Variants of an antibody Fv against a Bacteroidota PadR domain protein

The target is a transcription regulator PadR N-terminal domain-containing protein from Bacteroidota.

Target sequence: MKKYQLGEFEEVVLLTICILNNDAYSIAIKDEIESRLARTVSMGALHTALVRLEDKGYLKSFAGESTEERAGRPKRYFKITSLGKKAMQHAKSTRDELWQAIPQTVWQANLATN

Starting Fv, numbered sequentially along each chain: VH: QVQLQESGPGLVKPSETLSLTCTVSGFSMKTHNFHWVRQAPGKGLEWLGVILLDGGTQYNTPFTSRLTISVDTSKNQFSLKLSSVTAADTAVYYCARRQDKALAHWGQGTLVTVSS VL: EIVLTQSPDFQSVTPKEKVTITCRASQSIITKLHWYQQKPDQSPKLLIKHASTLEKGIPSRFSGSGSGTDFTLTINSLEAEDAATYYCQQSYTGLVTFGQGTKLEIK

The two are predicted to dock like this:
Amino acid sequence: MKKYQLGEFEEVVLLTICILNNDAYSIAIKDEIESRLARTVSMGALHTALVRLEDKGYLKSFAGESTEERAGRPKRYFKITSLGKKAMQHAKSTRDELWQAIPQTVWQANLATN
Amino acid sequence: QVQLQESGPGLVKPSETLSLTCTVSGFSMKTHNFHWVRQAPGKGLEWLGVILLDGGTQYNTPFTSRLTISVDTSKNQFSLKLSSVTAADTAVYYCARRQDKALAHWGQGTLVTVSS
Amino acid sequence: EIVLTQSPDFQSVTPKEKVTITCRASQSIITKLHWYQQKPDQSPKLLIKHASTLEKGIPSRFSGSGSGTDFTLTINSLEAEDAATYYCQQSYTGLVTFGQGTKLEIK
């Protein structure tokens, strides 16, 4: 059976939405990724990833409230779905399985250098 | 204007359940995390837990066996129940709303005294 | 998990002085630290978010700095109304942790 499809940046976006936990609107997601990972993110690349994740059913979006004092624009918030959680958990599990399969000799060359 | 208001009994007997409600007005509950924080007299702030509108919760470790936080979106309310209370649970209880990762909005607080 | 330790626990201060309060995290939290003021018999009030961003409506005599594990709240030219207890709070994880508080009292 085919497992969940999740690209590297899509996984980063999903994780960041979970970290923000109901505070996840586009600018907040961008800022959180950049501050935590020291990684430049364009709004265009982020928008593309959000659309793709929503199309896959991993995210829902909803319009924010009008009571906040923000310049002009209503915010669009994102929340991970149950399917998105499963996709993210599967990506982690697959990566952990590969990590466990690495022969210890790979690490000894880096750690044994005097 | 966002307003949070705690309500509930101010006096609770030991071993009973402390029950509080936070009513939210001037704001949609769908977009933010809602928290309970308490403060024993003369002591610091102690975080109890958070609830999302979909019912997801996370509790501070010491309270996981006694604390239940719930939401009623039709009434714009969320609630706290703390079972098996003792005098150590005497505190001012605050509800608060997270915005941009900080607790930007706080209720006025309500004192709950646990006394035999 | 993440422990926030404030210094000092208590400080008696004179108006017009510069006052510095510190918050030390047990691990790096980048800039995910916020400061609150709580006056006697009042709810906490957000002063500074993300280590250094002054919340709207807060007087400019308040400032914050720091990153990683060491953070500072500064009050330039203290006013009598600043007598309060100050708390730091981390948002690096999904759990909320407060420092133990720093009480400022006017001499």
């Amino acid at each position: 059976m085919k497992k969940y499809q999740l690209g590297e940046f899509e996984e980063v976006v999903l994780l960041t939405i979970c970290i923000l936990n109901n505070d996840a609107y586009s600018i907040a997601i961008k800022d959180e990724i950049e501050s935590r990972l020291a990684r430049t993110v364009s709004m265009g690349a982020l928008h593309t990833a959000l659309v793709r994740l929503e199309d896959k059913g991993y995210l829902k979006s909803f319009a924010g409230e009008s009571t906040e004092e923000r310049a002009g624009r209503p915010k669009r918030y994102f929340k991970i779905t149950s399917l998105g959680k499963k996709a993210m958990q599967h990506a982690k599990s697959t990566r952990d399985e590969l990590w466990q399969a690495i022969p210890q000799t790979v690490w000894q060359a880096n750690l044994a250098t005097n | 204007q966002v307003q949070l208001q705690e309500s509930g009994p101010g006096l609770v007997k030991p071993s009973e359940t402390l029950s509080l409600t936070c009513t939210v007005s001037g704001f949609s509950m769908k977009t933010h995390n809602f928290h309970w924080v308490r403060q024993a007299p003369g002591k610091g702030l102690e975080w109890l837990g958070v609830i999302l509108l979909d019912g997801g919760t996370q509790y501070n470790t010491p309270f996981t066996s006694r604390l239940t936080i719930s939401v009623d979106t039709s009434k714009n309310q969320f609630s706290l129940k703390l079972s098996s209370v003792t005098a150590a649970d005497t505190a001012v209880y605050y509800c608060a709303r997270r915005q941009d990762k900080a607790l930007a909005h706080w209720g006025q607080g309500t004192l709950v005294t646990v006394s035999s | 998990e993440i422990v926030l330790t404030q210094s000092p626990d208590f400080q008696s201060v004179t108006p017009k002085e510069k006052v510095t309060i510190t918050c030390r995290a047990s691990q790096s939290i980048i800039t995910k630290l916020h400061w609150y003021q709580q006056k006697p018999d009042q709810s906490p009030k957000l002063l500074i978010k993300h280590a250094s961003t002054l919340e709207k409506g807060i007087p400019s005599r308040f400032s914050g700095s720091g990153s990683g594990t060491d953070f500072t709240l500064t009050i330039n030219s203290l006013e009598a109304e600043d007598a309060a207890t100050y708390y730091c709070q981390q948002s690096y994880t999904g759990l909320v942790t407060f420092g133990q508080g720093t009480k400022l009292e006017i001499k």

All structures and binding effects described here come from computational prediction, and none has been measured.

The first mutant, heavy-chain Ser28Asn + Asp54Asn, ranks worse than the starting design, which remains the template. In the template, Ser28 lies against target Glu65 and Asp54 forms a salt bridge with target Lys79. A neutral amide would give up that charge pairing, but the mutant cannot be placed reliably on the target, so its contacts are unknown and neither change can be singled out.

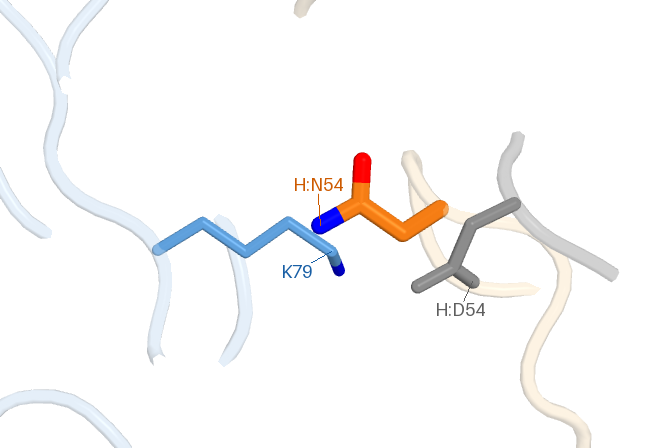
Heavy-chain Asp54Asn, overlaid on the template complex near target Lys79, with the old side chain gray, the new one orange and the target blue. These views use one predicted model apiece and draw its polar contacts as dashes; the description keeps to bonds found in a majority of the models.

Heavy-chain Arg98Val leaves predicted affinity about the same and is not kept. Arg98, in CDR-H3, hydrogen-bonds to the backbone of target Leu20 and Asn21 and pairs with target Asp23, whereas valine makes no persistent contact. The backbone of heavy-chain Asp100 gains a hydrogen bond to target Asp23, which may offset the loss, although the two negative charges now lie close together.

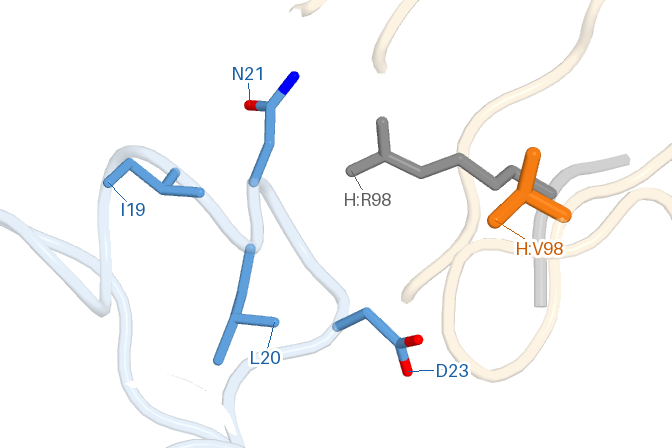
Heavy-chain Arg98Val beside target Ile19, Leu20, Asn21 and Asp23.

With heavy-chain Arg98Gln + Lys101Met, predicted affinity rises, and both changes enter the template. Gln98 replaces the arginine's contacts with a hydrogen bond to target Asp23. Met101 gives up the lysine's salt bridge to target Glu32, keeps its backbone bond to target Asp23, and rests against that residue and target Leu20. Heavy-chain Asp100 again bonds to target Asp23 through its backbone. A flexible nonpolar side chain plausibly suits the leucine surface, but the gain belongs to the pair.

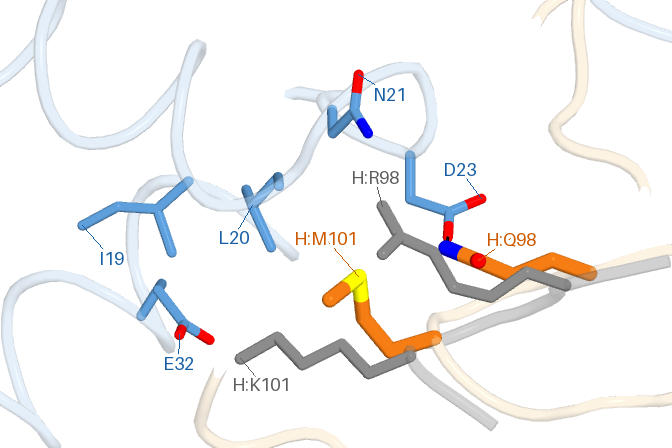
Heavy-chain Arg98Gln + Lys101Met with target Leu20, Asn21, Asp23 and Glu32.

Light-chain Tyr92Ala weakens the modelled interaction, so the template keeps its tyrosine. The backbone of this CDR-L3 residue hydrogen-bonds to target Arg36 in both designs, but only tyrosine also presses against the arginine. Aromatic rings offer arginine a broad, favorable surface, and its removal probably explains the decline.

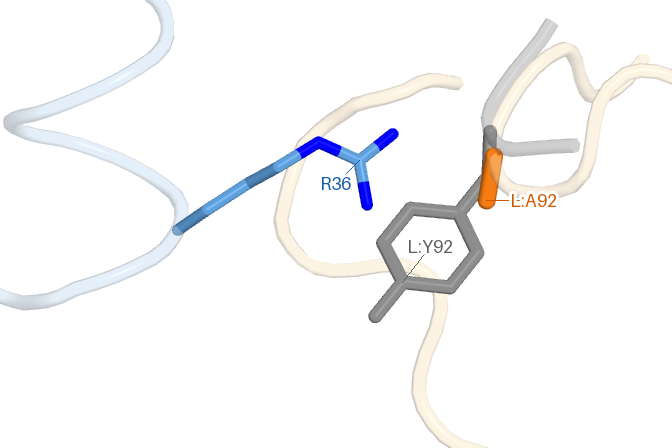
Light-chain Tyr92Ala next to target Arg36.

Heavy-chain Asp100Ser + light-chain Lys32Arg ranks lower and is set aside. Asp100 hydrogen-bonds to target Tyr25, lies against it and makes a backbone bond to target Asp23, while serine only grazes these residues and target Lys75. In CDR-L1, Arg32 preserves the salt bridge to target Glu32 but lacks the lysine's hydrogen bond to target Ser35. Losses at either site could outweigh any relief of repulsion near target Asp23.

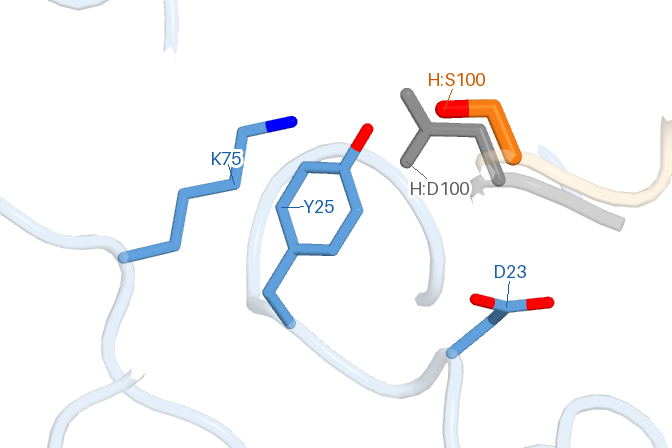
Heavy-chain Asp100Ser with target Asp23, Tyr25 and Lys75.

The CDR-H1 mutant heavy-chain Phe27His + His32Trp ranks about level with the template, which is retained. Residue 27 lies against target Glu65 with either ring. His32 only brushes target Asn22 and Asp23, whereas Trp32 hydrogen-bonds to target Glu68, and heavy-chain Ser28 gains a bond to target Glu65. The added bonds bring no evident benefit, perhaps because they replace comparable bonds to water.

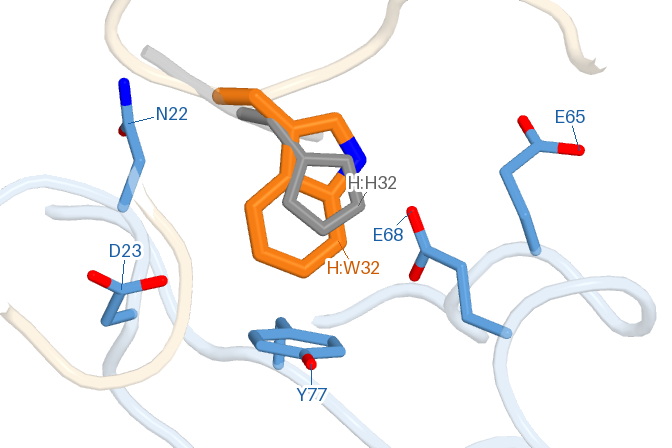
Heavy-chain His32Trp among target Asn22, Asp23, Glu65, Glu68 and Tyr77.

For heavy-chain Leu52Thr + light-chain Lys32Tyr, predicted affinity falls, and neither change is kept. Leu52, in CDR-H2, rests on target Asn21, which the shorter threonine scarcely reaches. Tyr32 hydrogen-bonds to target Glu32 and Ser35 and lies against target Glu32 and Arg36, but cannot form the lysine's salt bridge. Packing also lapses between heavy-chain Met101 and target Asp23, and between light-chain Ile30 and target Ser35. Either change could be responsible.

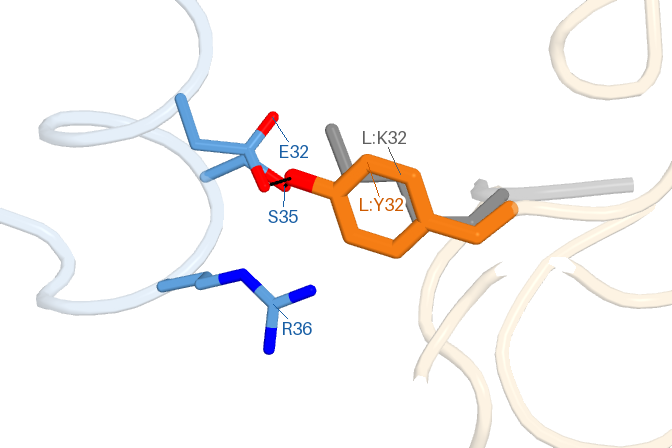
Light-chain Lys32Tyr beside target Glu32, Ser35 and Arg36.

Heavy-chain Leu53Gly ranks higher and becomes the template. Neither leucine nor glycine at this CDR-H2 position makes lasting contact with the target, so the contacts do not explain the result. Glycine permits backbone angles that other residues disfavor and might let the loop settle more comfortably.

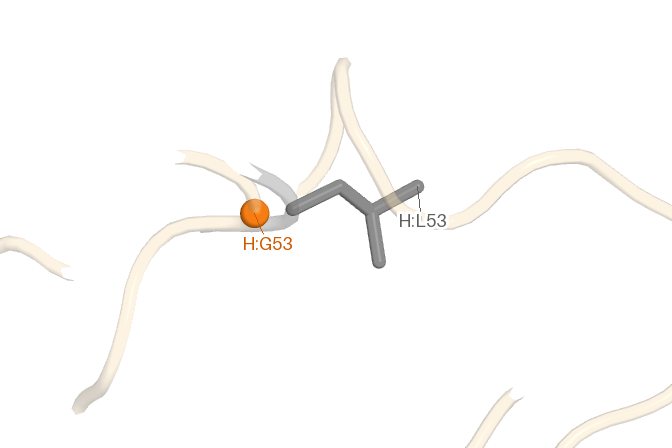
Heavy-chain Leu53Gly, with no target residue near enough to be drawn.

The modelled interaction gets weaker with heavy-chain His32Leu + Met101Val, and the template stands. Leu32 lacks the backbone hydrogen bond that His32 makes to target Asn22 in this template. Val101 keeps its backbone bond to target Asp23 but leans on that residue instead of target Leu20, possibly because it is too short. Heavy-chain Asp100 also loses its bond to target Tyr25. New links from heavy-chain Thr31 and Asp54 to target Asn22 and Lys79, respectively, apparently do not compensate.

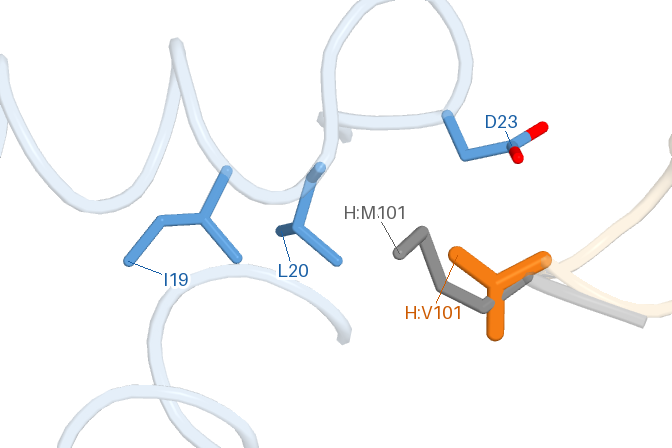
Heavy-chain Met101Val near target Ile19, Leu20 and Asp23.

Heavy-chain Leu52Asp strengthens the modelled interaction and is carried forward. Where leucine simply rests on target Asn21, aspartate hydrogen-bonds to it, and a carboxylate is plausibly the better partner for this polar residue. Salt bridges also form from heavy-chain Asp54 to target Lys79 and from heavy-chain Arg97 to target Glu65, while heavy-chain Asp100 loses its bond to target Tyr25. Part of the benefit may therefore be indirect.

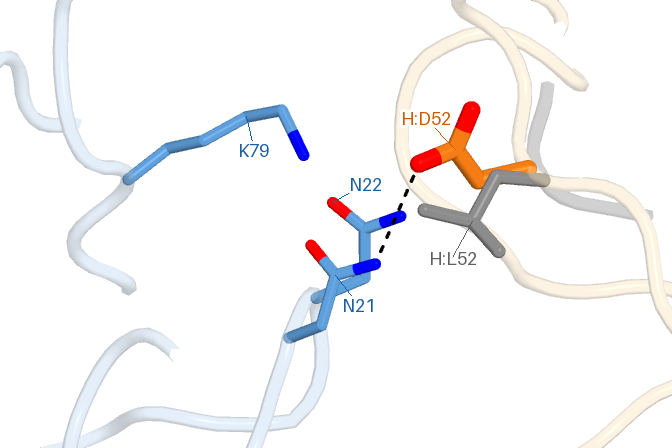
Heavy-chain Leu52Asp with target Asn21, Asn22 and Lys79.

Heavy-chain Asn33Tyr ranks far worse and is dropped. Asn33, in CDR-H1, hydrogen-bonds to the backbone of target Asn21 and to target Asn22. No dependable arrangement of the complex emerges for the mutant, so its contacts cannot be described. A bulky ring may be unable to fit where the compact amide meets this target loop.

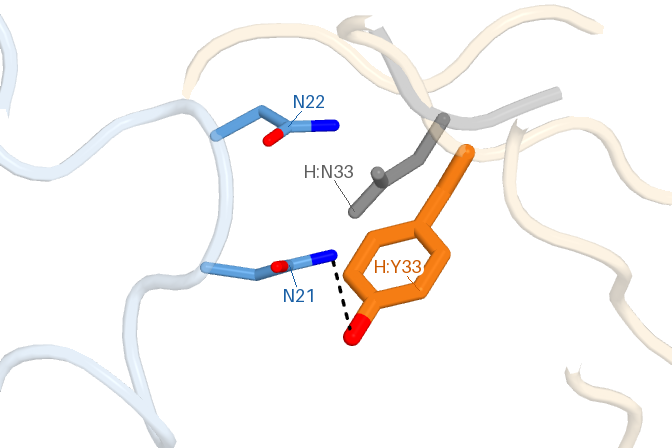
Heavy-chain Asn33Tyr with target Asn21 and Asn22.

With heavy-chain Thr31Ser + Asp100Ile, predicted affinity falls sharply, leaving the template as it is. Ser31 still touches target Phe62, as threonine does. Ile100 keeps the backbone bond to target Asp23, removes the like-charge pairing and lies against target Asp23 and Tyr25. However, heavy-chain Met101 loses its hold on target Leu20 and Asp23, heavy-chain Arg97 loses its salt bridge to target Glu65, and light-chain Lys32 comes up against the similarly charged target Arg36. This wider disturbance may account for the fall, though neither change is tested alone.

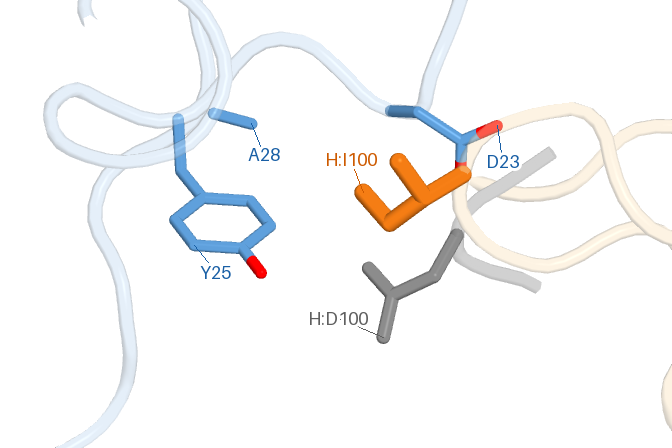
Heavy-chain Asp100Ile beside target Asp23, Tyr25 and Ala28.

Heavy-chain His32Tyr makes little difference to the ranking and is not adopted. Histidine has only glancing contact with target Asn22 and Glu65, while tyrosine lies against that glutamate and hydrogen-bonds to it. As in the mutant containing tryptophan here, an added bond to a target glutamate seems to be worth little.

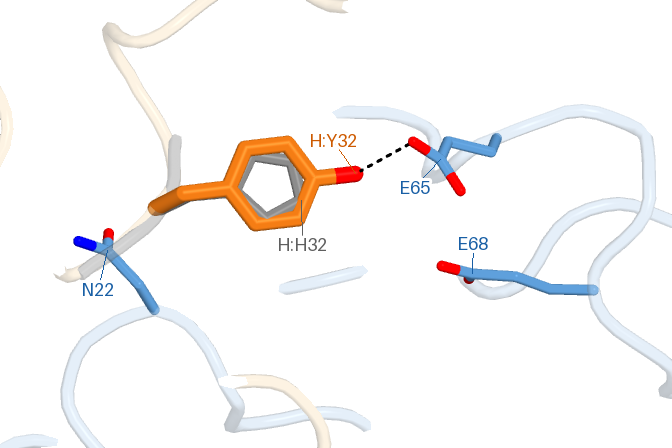
Heavy-chain His32Tyr near target Asn22, Glu65 and Glu68.

Light-chain Lys32Tyr, now made alone, ranks lower, and lysine stays. Tyrosine hydrogen-bonds to target Glu32 and sits against target Glu32 and Arg36, but the salt bridge and the bond to target Ser35 are gone. Extra surface contact appears not to replace them. The earlier arginine mutant kept the bridge and also ranked lower, so charge may not be sufficient, although its second change clouds that comparison.

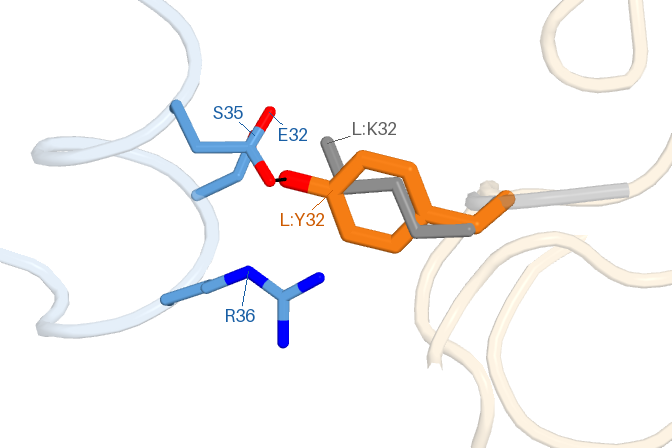
Light-chain Lys32Tyr with target Glu32, Ser35 and Arg36.

Heavy-chain Asp52Ile gives a weaker modelled interaction, so aspartate is retained. Isoleucine cannot make the side-chain hydrogen bond to target Asn21 and only skims target Asn21, Asn22 and Lys79. Heavy-chain Asn33 loses its bond to the target Asn21 backbone, and heavy-chain Asp54 its bridge to target Lys79, although heavy-chain Asp100 regains its bond to target Tyr25. Asp52 may thus help hold its neighbors in position.

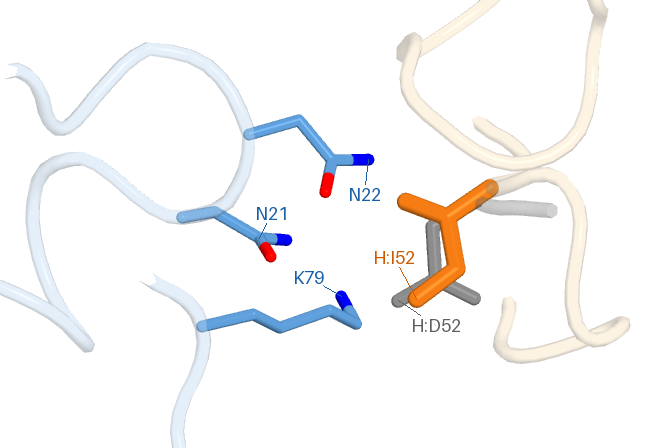
Heavy-chain Asp52Ile beside target Asn21, Asn22 and Lys79.

After heavy-chain Thr31Leu, predicted affinity is essentially unchanged, and the template keeps threonine. Both side chains rest on target Phe62. Hydrogen bonds appear from heavy-chain His32 to target Glu65 and from heavy-chain Asp100 to target Tyr25, while the bridge from heavy-chain Arg97 to target Glu65 disappears. These shifts may roughly cancel.

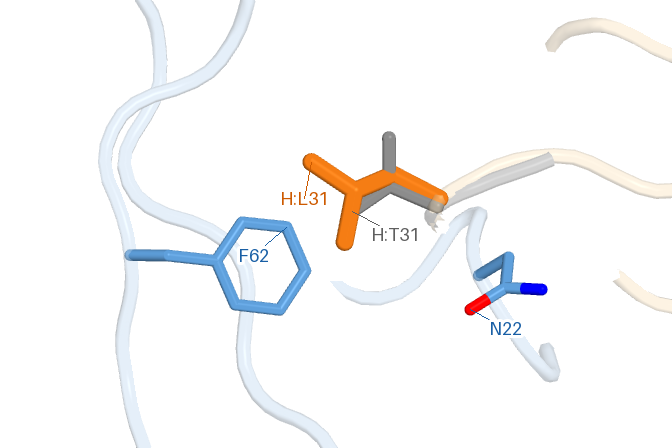
Heavy-chain Thr31Leu near target Asn22 and Phe62.

Heavy-chain Asn33Gly ranks worse and is not carried forward. Without the amide, the hydrogen bonds to target Asn21 and Asn22 vanish, leaving only faint contact with the latter, and heavy-chain Arg97 parts from target Glu65. Heavy-chain His32 gains contacts with target Asp23 and Tyr77, and heavy-chain Asp52 pairs with target Lys79, without making up the difference. Since both a larger and a smaller residue rank below asparagine, its particular bonds probably matter.

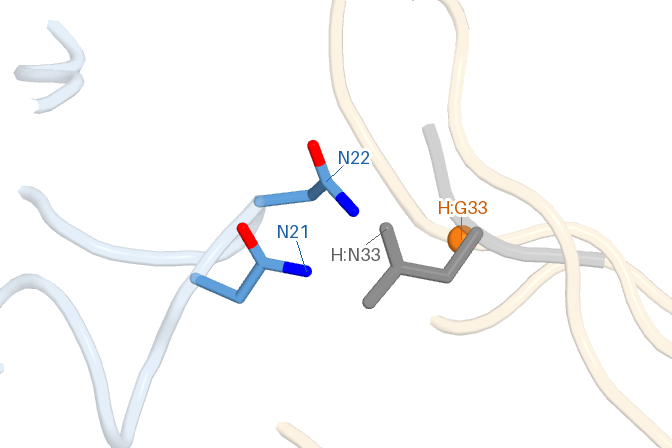
Heavy-chain Asn33Gly next to target Asn21 and Asn22.

The best design overall carries heavy-chain Leu52Asp + Leu53Gly + Arg98Gln + Lys101Met with the starting light chain. It ranks far better than the start, and its interface is predicted with confidence.

Final Fv: VH: QVQLQESGPGLVKPSETLSLTCTVSGFSMKTHNFHWVRQAPGKGLEWLGVIDGDGGTQYNTPFTSRLTISVDTSKNQFSLKLSSVTAADTAVYYCARQQDMALAHWGQGTLVTVSS VL: EIVLTQSPDFQSVTPKEKVTITCRASQSIITKLHWYQQKPDQSPKLLIKHASTLEKGIPSRFSGSGSGTDFTLTINSLEAEDAATYYCQQSYTGLVTFGQGTKLEIK

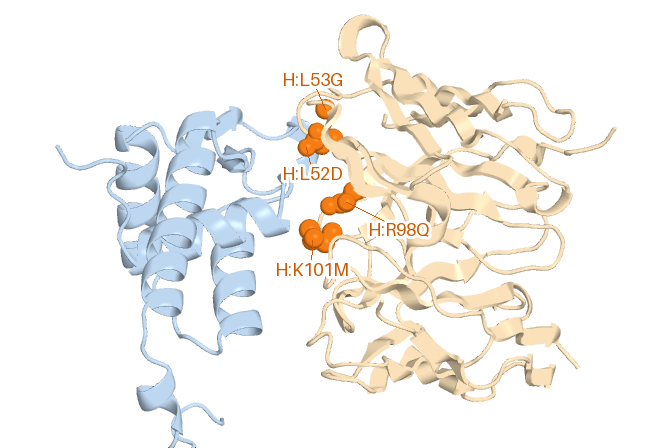
The whole final complex, with the target pale blue, the binder pale orange and the side chains that differ from the start as orange spheres.

The predictions favor a binder that meets the target stretch from Leu20 to Asp23 with well-placed hydrogen-bonding groups and a flexible nonpolar side chain. Heavy-chain Asn33 bonds to target Asn21 and Asn22, and heavy-chain Asp52 to target Asn21. Heavy-chain Gln98 and Met101, favored as a pair, engage target Asp23, with the methionine also covering target Leu20. Glycine is preferred to leucine at heavy-chain position 53, despite making no lasting contact.

On the target helix bearing Glu32, Ser35 and Arg36, the predictions favor light-chain Lys32 for its salt bridge and hydrogen bond and light-chain Tyr92 for its aromatic surface, with light-chain Ile30 packed alongside. Heavy-chain Asp54 and Arg97 complement target Lys79 and Glu65, though neither is varied alone. Heavy-chain positions 31 and 32 tolerate leucine and tyrosine, respectively, without gain.

The predictions argue against enlarging or removing the side chain of heavy-chain Asn33, placing a nonpolar residue at heavy-chain position 52, exchanging light-chain Lys32 for tyrosine, and truncating light-chain Tyr92. On the evidence of paired changes only, they also disfavor shortening heavy-chain Met101 or replacing heavy-chain Asp100, despite the like charge of nearby target Asp23. Added contacts do not reliably raise predicted affinity, particularly when existing polar bonds are lost in exchange.